# A nanobody against an actinomycete acyl dehydratase

The surface this nanobody covered on the acyl dehydratase from Actinomycetes was a patchwork of loops and short helical stretches, where hydrophobic side chains lay among exposed backbone groups. All structures and binding effects described here came from computation, and none was measured.

Target sequence: MTLDTQTYAVTRADLVAYAEASGDHNPIHQDEDVARSVGLPGVIAHGMYTMALAARAVATWFPGAEVVSLGCKFTSPVVVPAEGAVDVVVAGEVKSSEDGLTTVALTVTSAGQKVLGMPKAVVRADG

Starting nanobody: QVQLQESGGGLVQPGGSLRLSCAASGTGDITFFLGWYRQAPGKERELVASIGSDGSTIYAESVEGRFTISRDNVKNTLYLQMNSLKPEDTAMYYCRDIELDSWGQGTQVTVSS

Backbone model:
């Protein structure tokens, strides 16, 4: 079963706010020159921020459900432009639903590239 | 939390080769950007090479053409193949997960006749 695709706009201001909230002040998320000096194509979103967007999509699809697990590997950065936003697109497919547990295969992309490797969520129905 | 452990350093003659390895362990995965750094006595730590999960690479000018960075995402292992070694390559070599800002403890490379 294919779930409705979720699209999230991400800005440099979002990354500043996330750095404040998380305590992750690594300059690759705010300073373009530092990011480029280590081989990145520009300022990138925190990998955990991208996972948080995936979790938000799951909560949207399954309101009130417990997210038992959300796992993935980081594969490509989300490059965030100096002005405006970049989209992070979260697609989902229900793969199984057994014993009150639903397994969702995720596809998370930005600028046409997968940014999480084999992302998967397991949710438990209310109760 | 990721823990990084370097190995493969040692003493080698000029013109020789070494292959460094960096194994990741702990409760997290390594991220998509990894690097090798080095610090010679009396100098600041400098980037030697970095590699993204897509295979993209950057090399310091001083090592380009002689060193090759690579990664094995299945084994969570980063490598540095060092060929045509020079005395100037003598340093403590560190691996780093650039996004997590996690460092290994280092492995000594000494190039001496």

Residues are numbered sequentially along each chain, without an antibody scheme. At the start, the nanobody's CDR1 lay against target Gly39, Leu40, Ile44 and the loop from Phe74 to Pro77. CDR2 met target Val38, Gly39 and Thr75, while CDR3 reached target Asn26, Ile28, Val38 and Gly47. Each design was made from the best design so far and compared with it.

## Around target Gly47 and Phe74

The first swap, E99L, replaced a CDR3 glutamate that rested on target Ile28, hydrogen-bonded to the backbone of Gly47 and bonded through its own backbone to Asn26. Predicted affinity decreased. The variant could not be placed confidently on the target, so lost polar anchoring was only a possible explanation.

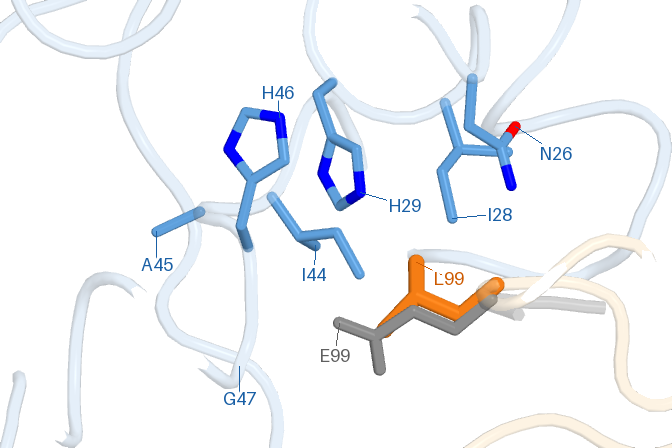
E99L is overlaid on the earlier pose near target Asn26, Ile28 and Gly47, with the old side chain gray, the new one orange and target residues blue. Dashes in these pictures mark polar contacts in a single prediction; the text follows the consensus of the predictions, so the two can differ.

D29Y+T31A+S53D changed an aspartate that grazed target Lys73, a threonine lying on Phe74 and a serine bonded to the backbone of Thr75. The result was a predicted loss. No reliable pose emerged, and the three effects could not be separated.

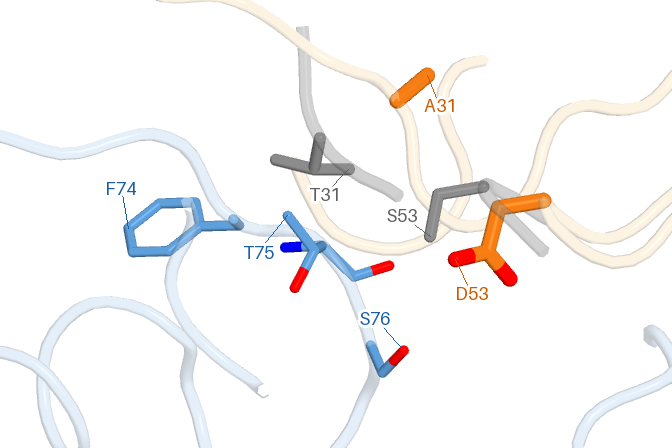
S53D and T31A are shown with target Phe74, Thr75 and Ser76.

## The turn from target Ser37 to Leu40

In CDR2, I58K replaced an isoleucine whose only partner was target Gly39. The modelled interface improved, and this became the best design so far. Lys58 lay against both target Ser37 and Gly39, and binder Phe33 picked up target Val38. A long, flexible side chain with a polar tip probably suited this helix end better than a branched hydrocarbon.

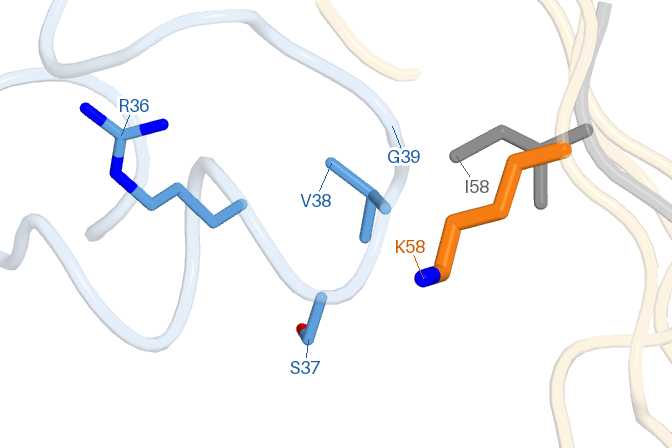
I58K is shown beside target Arg36, Ser37, Val38 and Gly39.

T31S+F33L+D101N altered the threonine on target Phe74, the phenylalanine spanning target Val38, Gly39 and Leu40, and a CDR3 aspartate that brushed target Asn26. Predicted affinity was essentially unchanged, and the swaps were not kept. Ser31 only skimmed target Phe74, Leu33 held Val38 and Leu40, and Asn101 stayed near Asn26, while binder Ile98 lost target Ile28. This thinner packing was apparently tolerated.

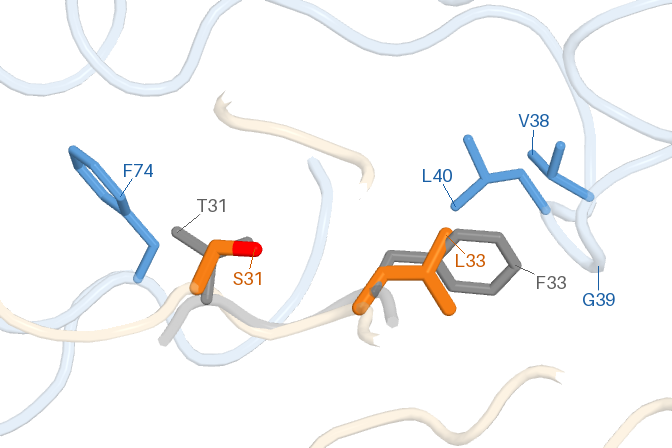
F33L and T31S appear with target Val38, Gly39, Leu40 and Phe74.

## The edge near target Asn26, with the neighboring turn

D101K reversed the charge of the binder aspartate that lightly touched target Asn26. The modelled interface deteriorated sharply. With no dependable pose the cause was uncertain, but the position evidently mattered more than its faint contact suggested.

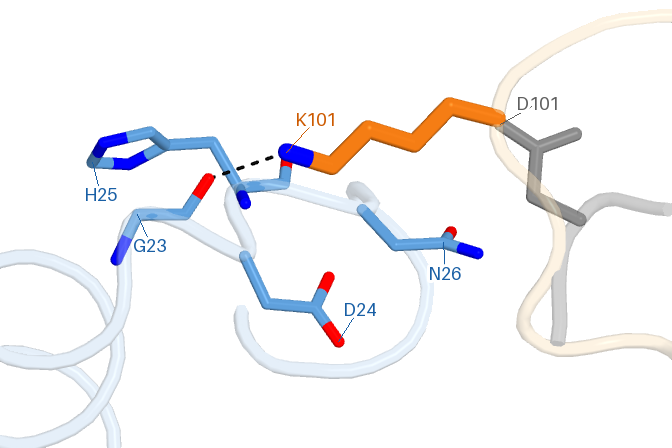
D101K is shown near target Gly23, Asp24, His25 and Asn26.

F33N+R96H+D101S replaced the ring covering target Val38 to Leu40, along with two CDR3 residues at the fringe of target Asn26. A large predicted loss followed. The complex had no convincing arrangement. A small polar asparagine may have covered the hydrophobic patch poorly, though either CDR3 swap could also have been responsible.

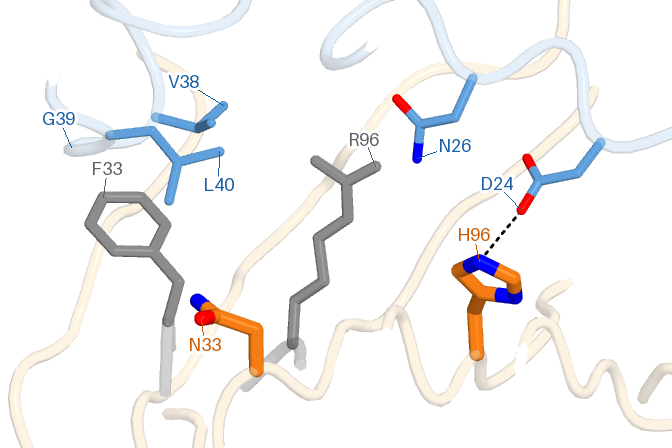
F33N and R96H appear with target Asp24, Asn26 and Val38 to Leu40.

S53L+K58R+D101R changed the serine bonded to target Thr75, the lysine on target Ser37 and Gly39, and the aspartate beside target Asn26. Predicted affinity decreased steeply. The nanobody's position was again uncertain. This design shared a positive residue at 101 with D101K, although the CDR2 swaps may have contributed.

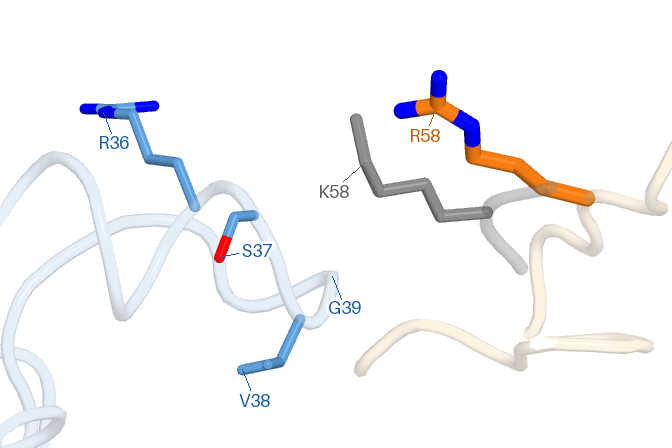
K58R is shown against target Arg36 to Gly39.

D101L put a hydrocarbon in place of the same aspartate at the margin of target Asn26. It was expected to hurt badly, and gave no trustworthy pose. Added positive charge therefore could not explain every loss here. Since asparagine had been tolerated alongside other swaps, a polar group of aspartate's size and shape may have supported the CDR3 conformation.

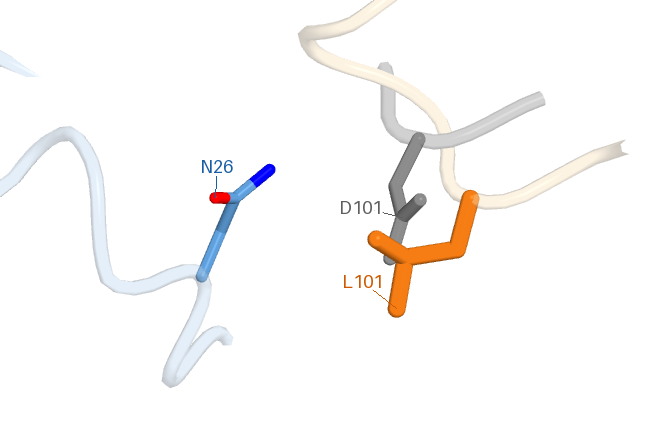
D101L is shown next to target Asn26.

## The two ends of CDR1

D29L removed an aspartate that, in the model of the best design so far, formed a salt bridge with target Lys73. The modelled interface deteriorated. Leu29 merely brushed target Cys72, and although binder Glu99 gained packing on target Ile28, this apparently did not repay the lost charge pair.

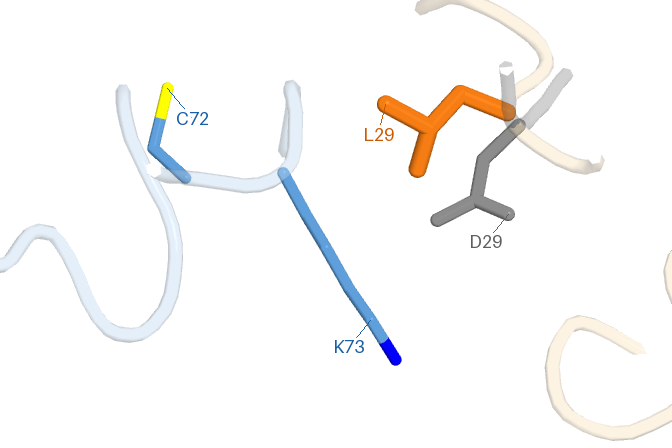
D29L appears with target Cys72 and Lys73.

L34V shortened a binder residue that had no lasting contact with the target. Predicted affinity increased, and Val34 was carried forward with Lys58. The valine made no steady contact either, and binder Glu99 lost its backbone hydrogen bond to target Asn26. The contacts did not explain the gain; altered packing beneath the loops was one possibility.

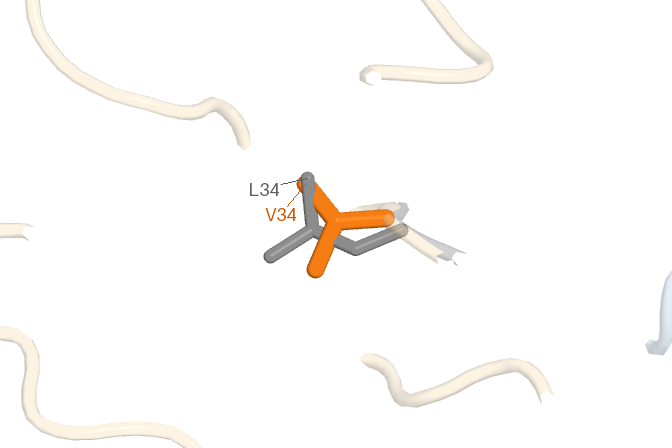
L34V is shown with no target residue close enough to draw.

## Across the three binding loops

S53N+I98H+E99D changed three hydrogen-bonding residues. Binder Ser53 and Glu99 bonded to the backbones of target Thr75 and Gly47, respectively, while Ile98 bonded through its backbone to target Asn26 and lay on Ile28 and Val38. The predicted loss was large, and no pose could be assigned with confidence. Histidine may have fitted poorly between aliphatic side chains, but no swap was isolated.

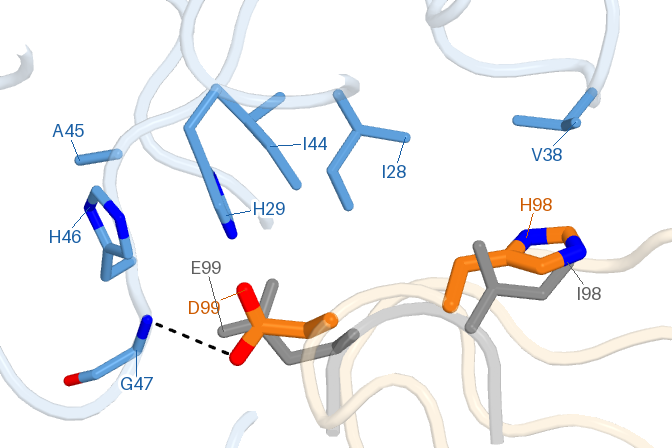
E99D and I98H appear among target Ile28, His29, Val38 and Ile44 to Gly47.

F33K exchanged the ring on target Val38, Gly39 and Leu40 for a lysine. Predicted affinity held level, so phenylalanine stayed. Lys33 gave up target Val38, kept Gly39 and Leu40, and added a hydrogen bond to the Gly39 backbone. Its methylene groups probably stood in for part of the ring, with the new bond making up the difference.

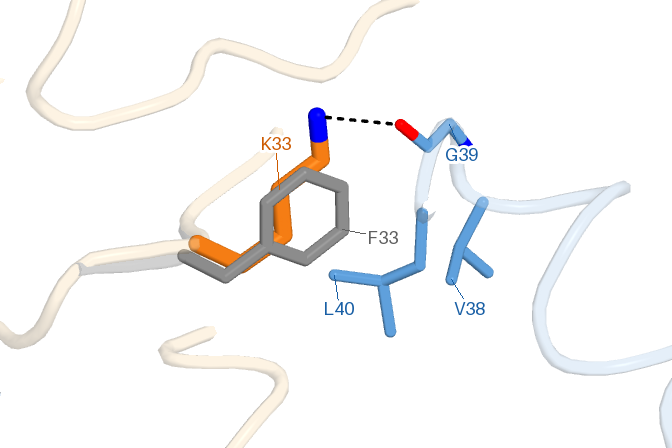
F33K is shown over target Val38, Gly39 and Leu40.

T31S+V34L+K58I changed the threonine on target Phe74, the non-contacting valine, and the lysine that now spanned target Ser37, Val38 and Gly39. The modelled interface deteriorated markedly. Ser31 scarcely reached target Phe74, Ile58 kept only Gly39, and binder Phe32 lost a backbone-to-backbone hydrogen bond with target Phe74. Undoing two earlier gains together probably accounted for much of this.

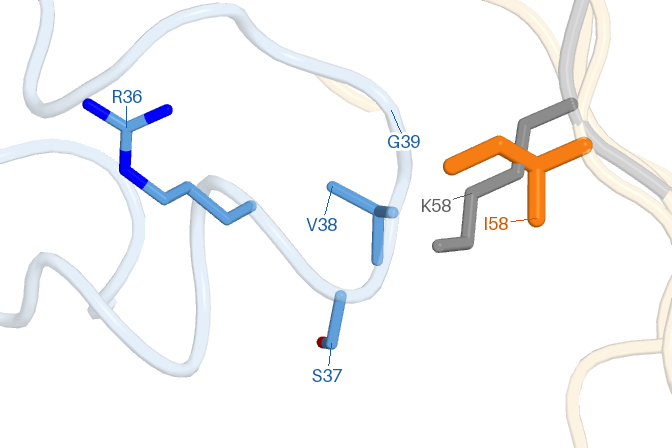
K58I is shown with target Arg36, Ser37, Val38 and Gly39.

## CDR3 and CDR2 around target Ile28 and Val38

E99L was now made in the design carrying Val34 and Lys58, where the glutamate retained only its bond to the backbone of target Gly47. Predicted affinity increased greatly, and the swap was kept. Leu99 settled against target Phe74, a natural partner for an aliphatic side chain. The same swap had been a predicted loss in the starting nanobody. Plausibly the intervening changes had left glutamate with less to contribute and allowed leucine to reach the ring.

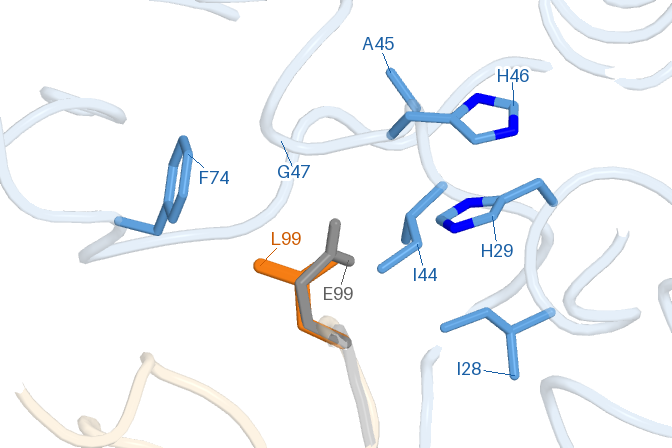
E99L appears with target Ile28, His29, Ile44 to Gly47 and Phe74.

K58I, this time alone, removed the lysine lying along target Ser37, Val38 and Gly39. It was expected to hurt. Isoleucine again reached only target Gly39, supporting the idea that lysine's advantage lay in covering more of the turn.

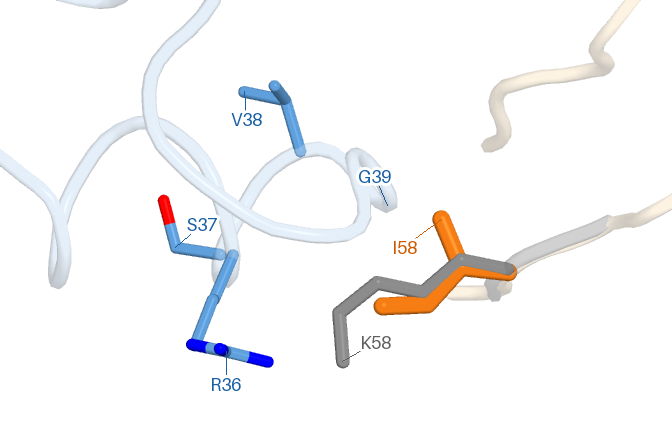
K58I is shown beside target Arg36 to Gly39.

I98L moved the branch point of a side chain that sat on target Ile28, in a residue whose backbone bonded to target Asn26. Predicted affinity decreased. Leu98 preserved the bond but traded target Ile28 for Val38, while binder Leu99 gained target Gly47. With hydrophobicity nearly unchanged, shape was the likely reason.

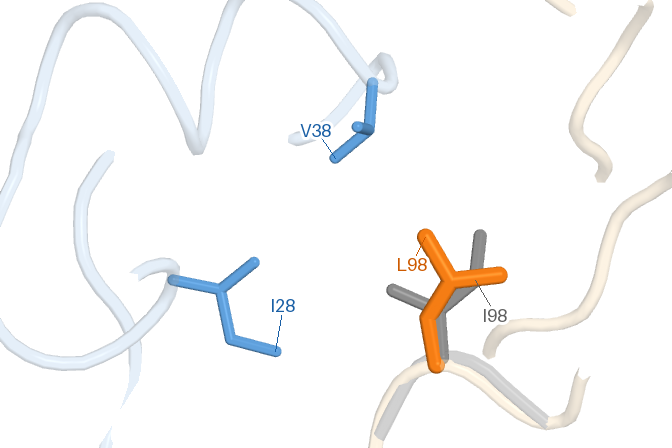
I98L is shown with target Ile28 and Val38.

## CDR1 and CDR2 along target Lys73, Thr75 and Leu40

D29T replaced the aspartate that both leaned on target Lys73 and formed a salt bridge with it. This brought a predicted loss. Thr29 made only glancing contact with that lysine. A hydrophobic and a neutral polar replacement had now both fallen short, pointing to the negative charge as the useful feature.

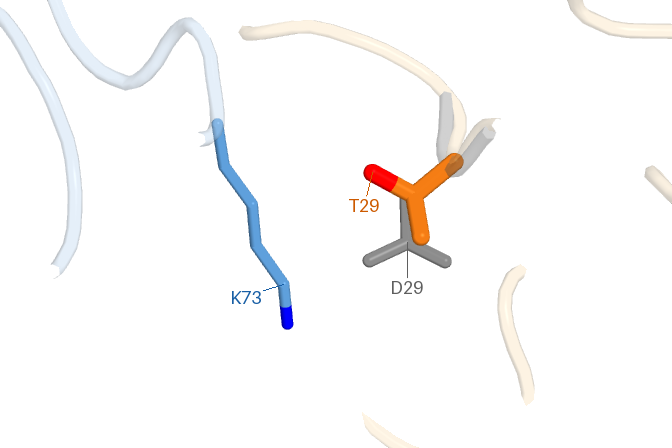
D29T is shown beside target Lys73.

I30M+F33L+G52L changed the phenylalanine on target Val38, Gly39 and Leu40, plus two binder residues without steady target contacts. The modelled interface improved, and all three swaps were carried forward. Met30 still had no regular partner, Leu33 held only target Leu40, and Leu52 lightly touched target Gly39 and Leu40. The two leucines may have shared the surface once covered by the ring, but the contacts did not clearly explain the gain, and no single swap could be credited.

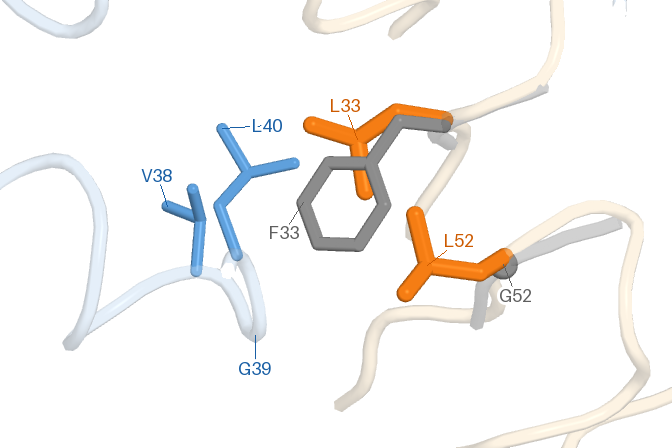
F33L and G52L appear with target Val38, Gly39 and Leu40.

S53T added a methyl group to the serine bonded to the backbone of target Thr75. The modelled interface was about as good as before, and serine was retained. Thr53 made the same bond, suggesting that the hydroxyl did the work.

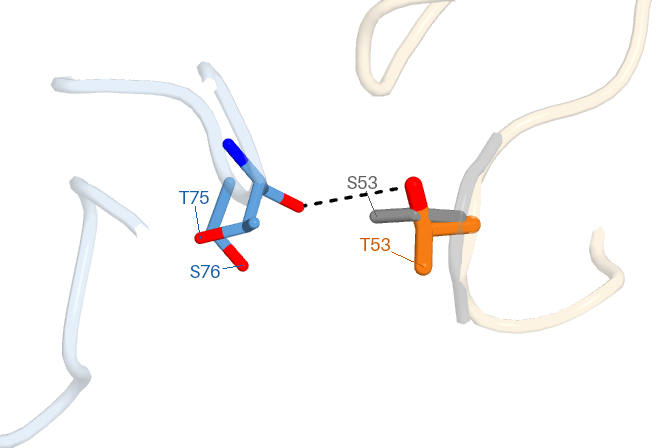
S53T is shown with target Thr75 and Ser76.

## What this surface wants from a binder

The best design overall carried I30M+F33L+L34V+G52L+I58K+E99L. Its interface was modelled with confidence and represented a large predicted gain over the start.

Final sequence: QVQLQESGGGLVQPGGSLRLSCAASGTGDMTFLVGWYRQAPGKERELVASILSDGSTKYAESVEGRFTISRDNVKNTLYLQMNSLKPEDTAMYYCRDILLDSWGQGTQVTVSS

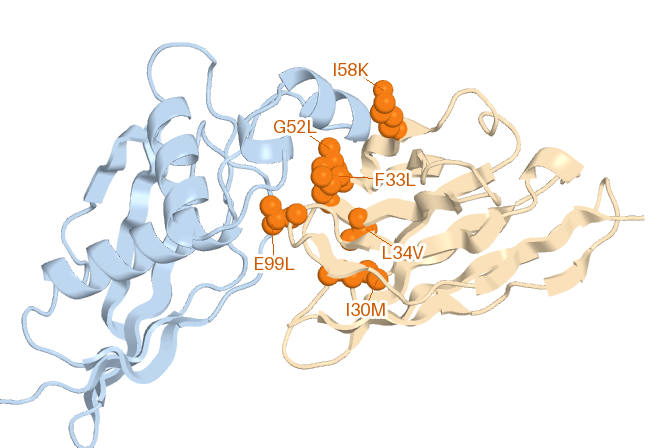
The whole final complex is shown with the target pale blue, the binder pale orange and the side chains that differ from the start as orange spheres.

The predictions favored a hydrophobic cluster around target Phe74, formed by binder Thr31, Phe32, Leu99 and Leu100. Phe32, which was never swapped, also paired its backbone with that of target Phe74 and covered Ile44 and Thr75 to Pro77. Leucine at binder position 99 was favored only once Val34 and Lys58 were present. Next to it, isoleucine was preferred to leucine at 98, where it finally met both target Ile28 and Val38 and bonded to Asn26.

Around that cluster, the models favored an aspartate at binder position 29 for target Lys73 and a lysine at 58 along target Ser37 and Gly39. Binder Ser50 and Ser53 bonded to the backbones of target Val38 and Thr75, with threonine equally acceptable at 53, and framework Leu47 rested on target Val38. Binder position 33 accepted phenylalanine, lysine or, alongside other swaps, leucine, each with enough hydrocarbon to meet target Leu40.

The predictions argued against removing the charge at binder position 29, returning to isoleucine at 58, or putting lysine or leucine at 101. Positions 34 and 101 hardly met the target yet shifted predicted affinity, so residues at the margins of the binding loops deserved as much care as those making the contacts.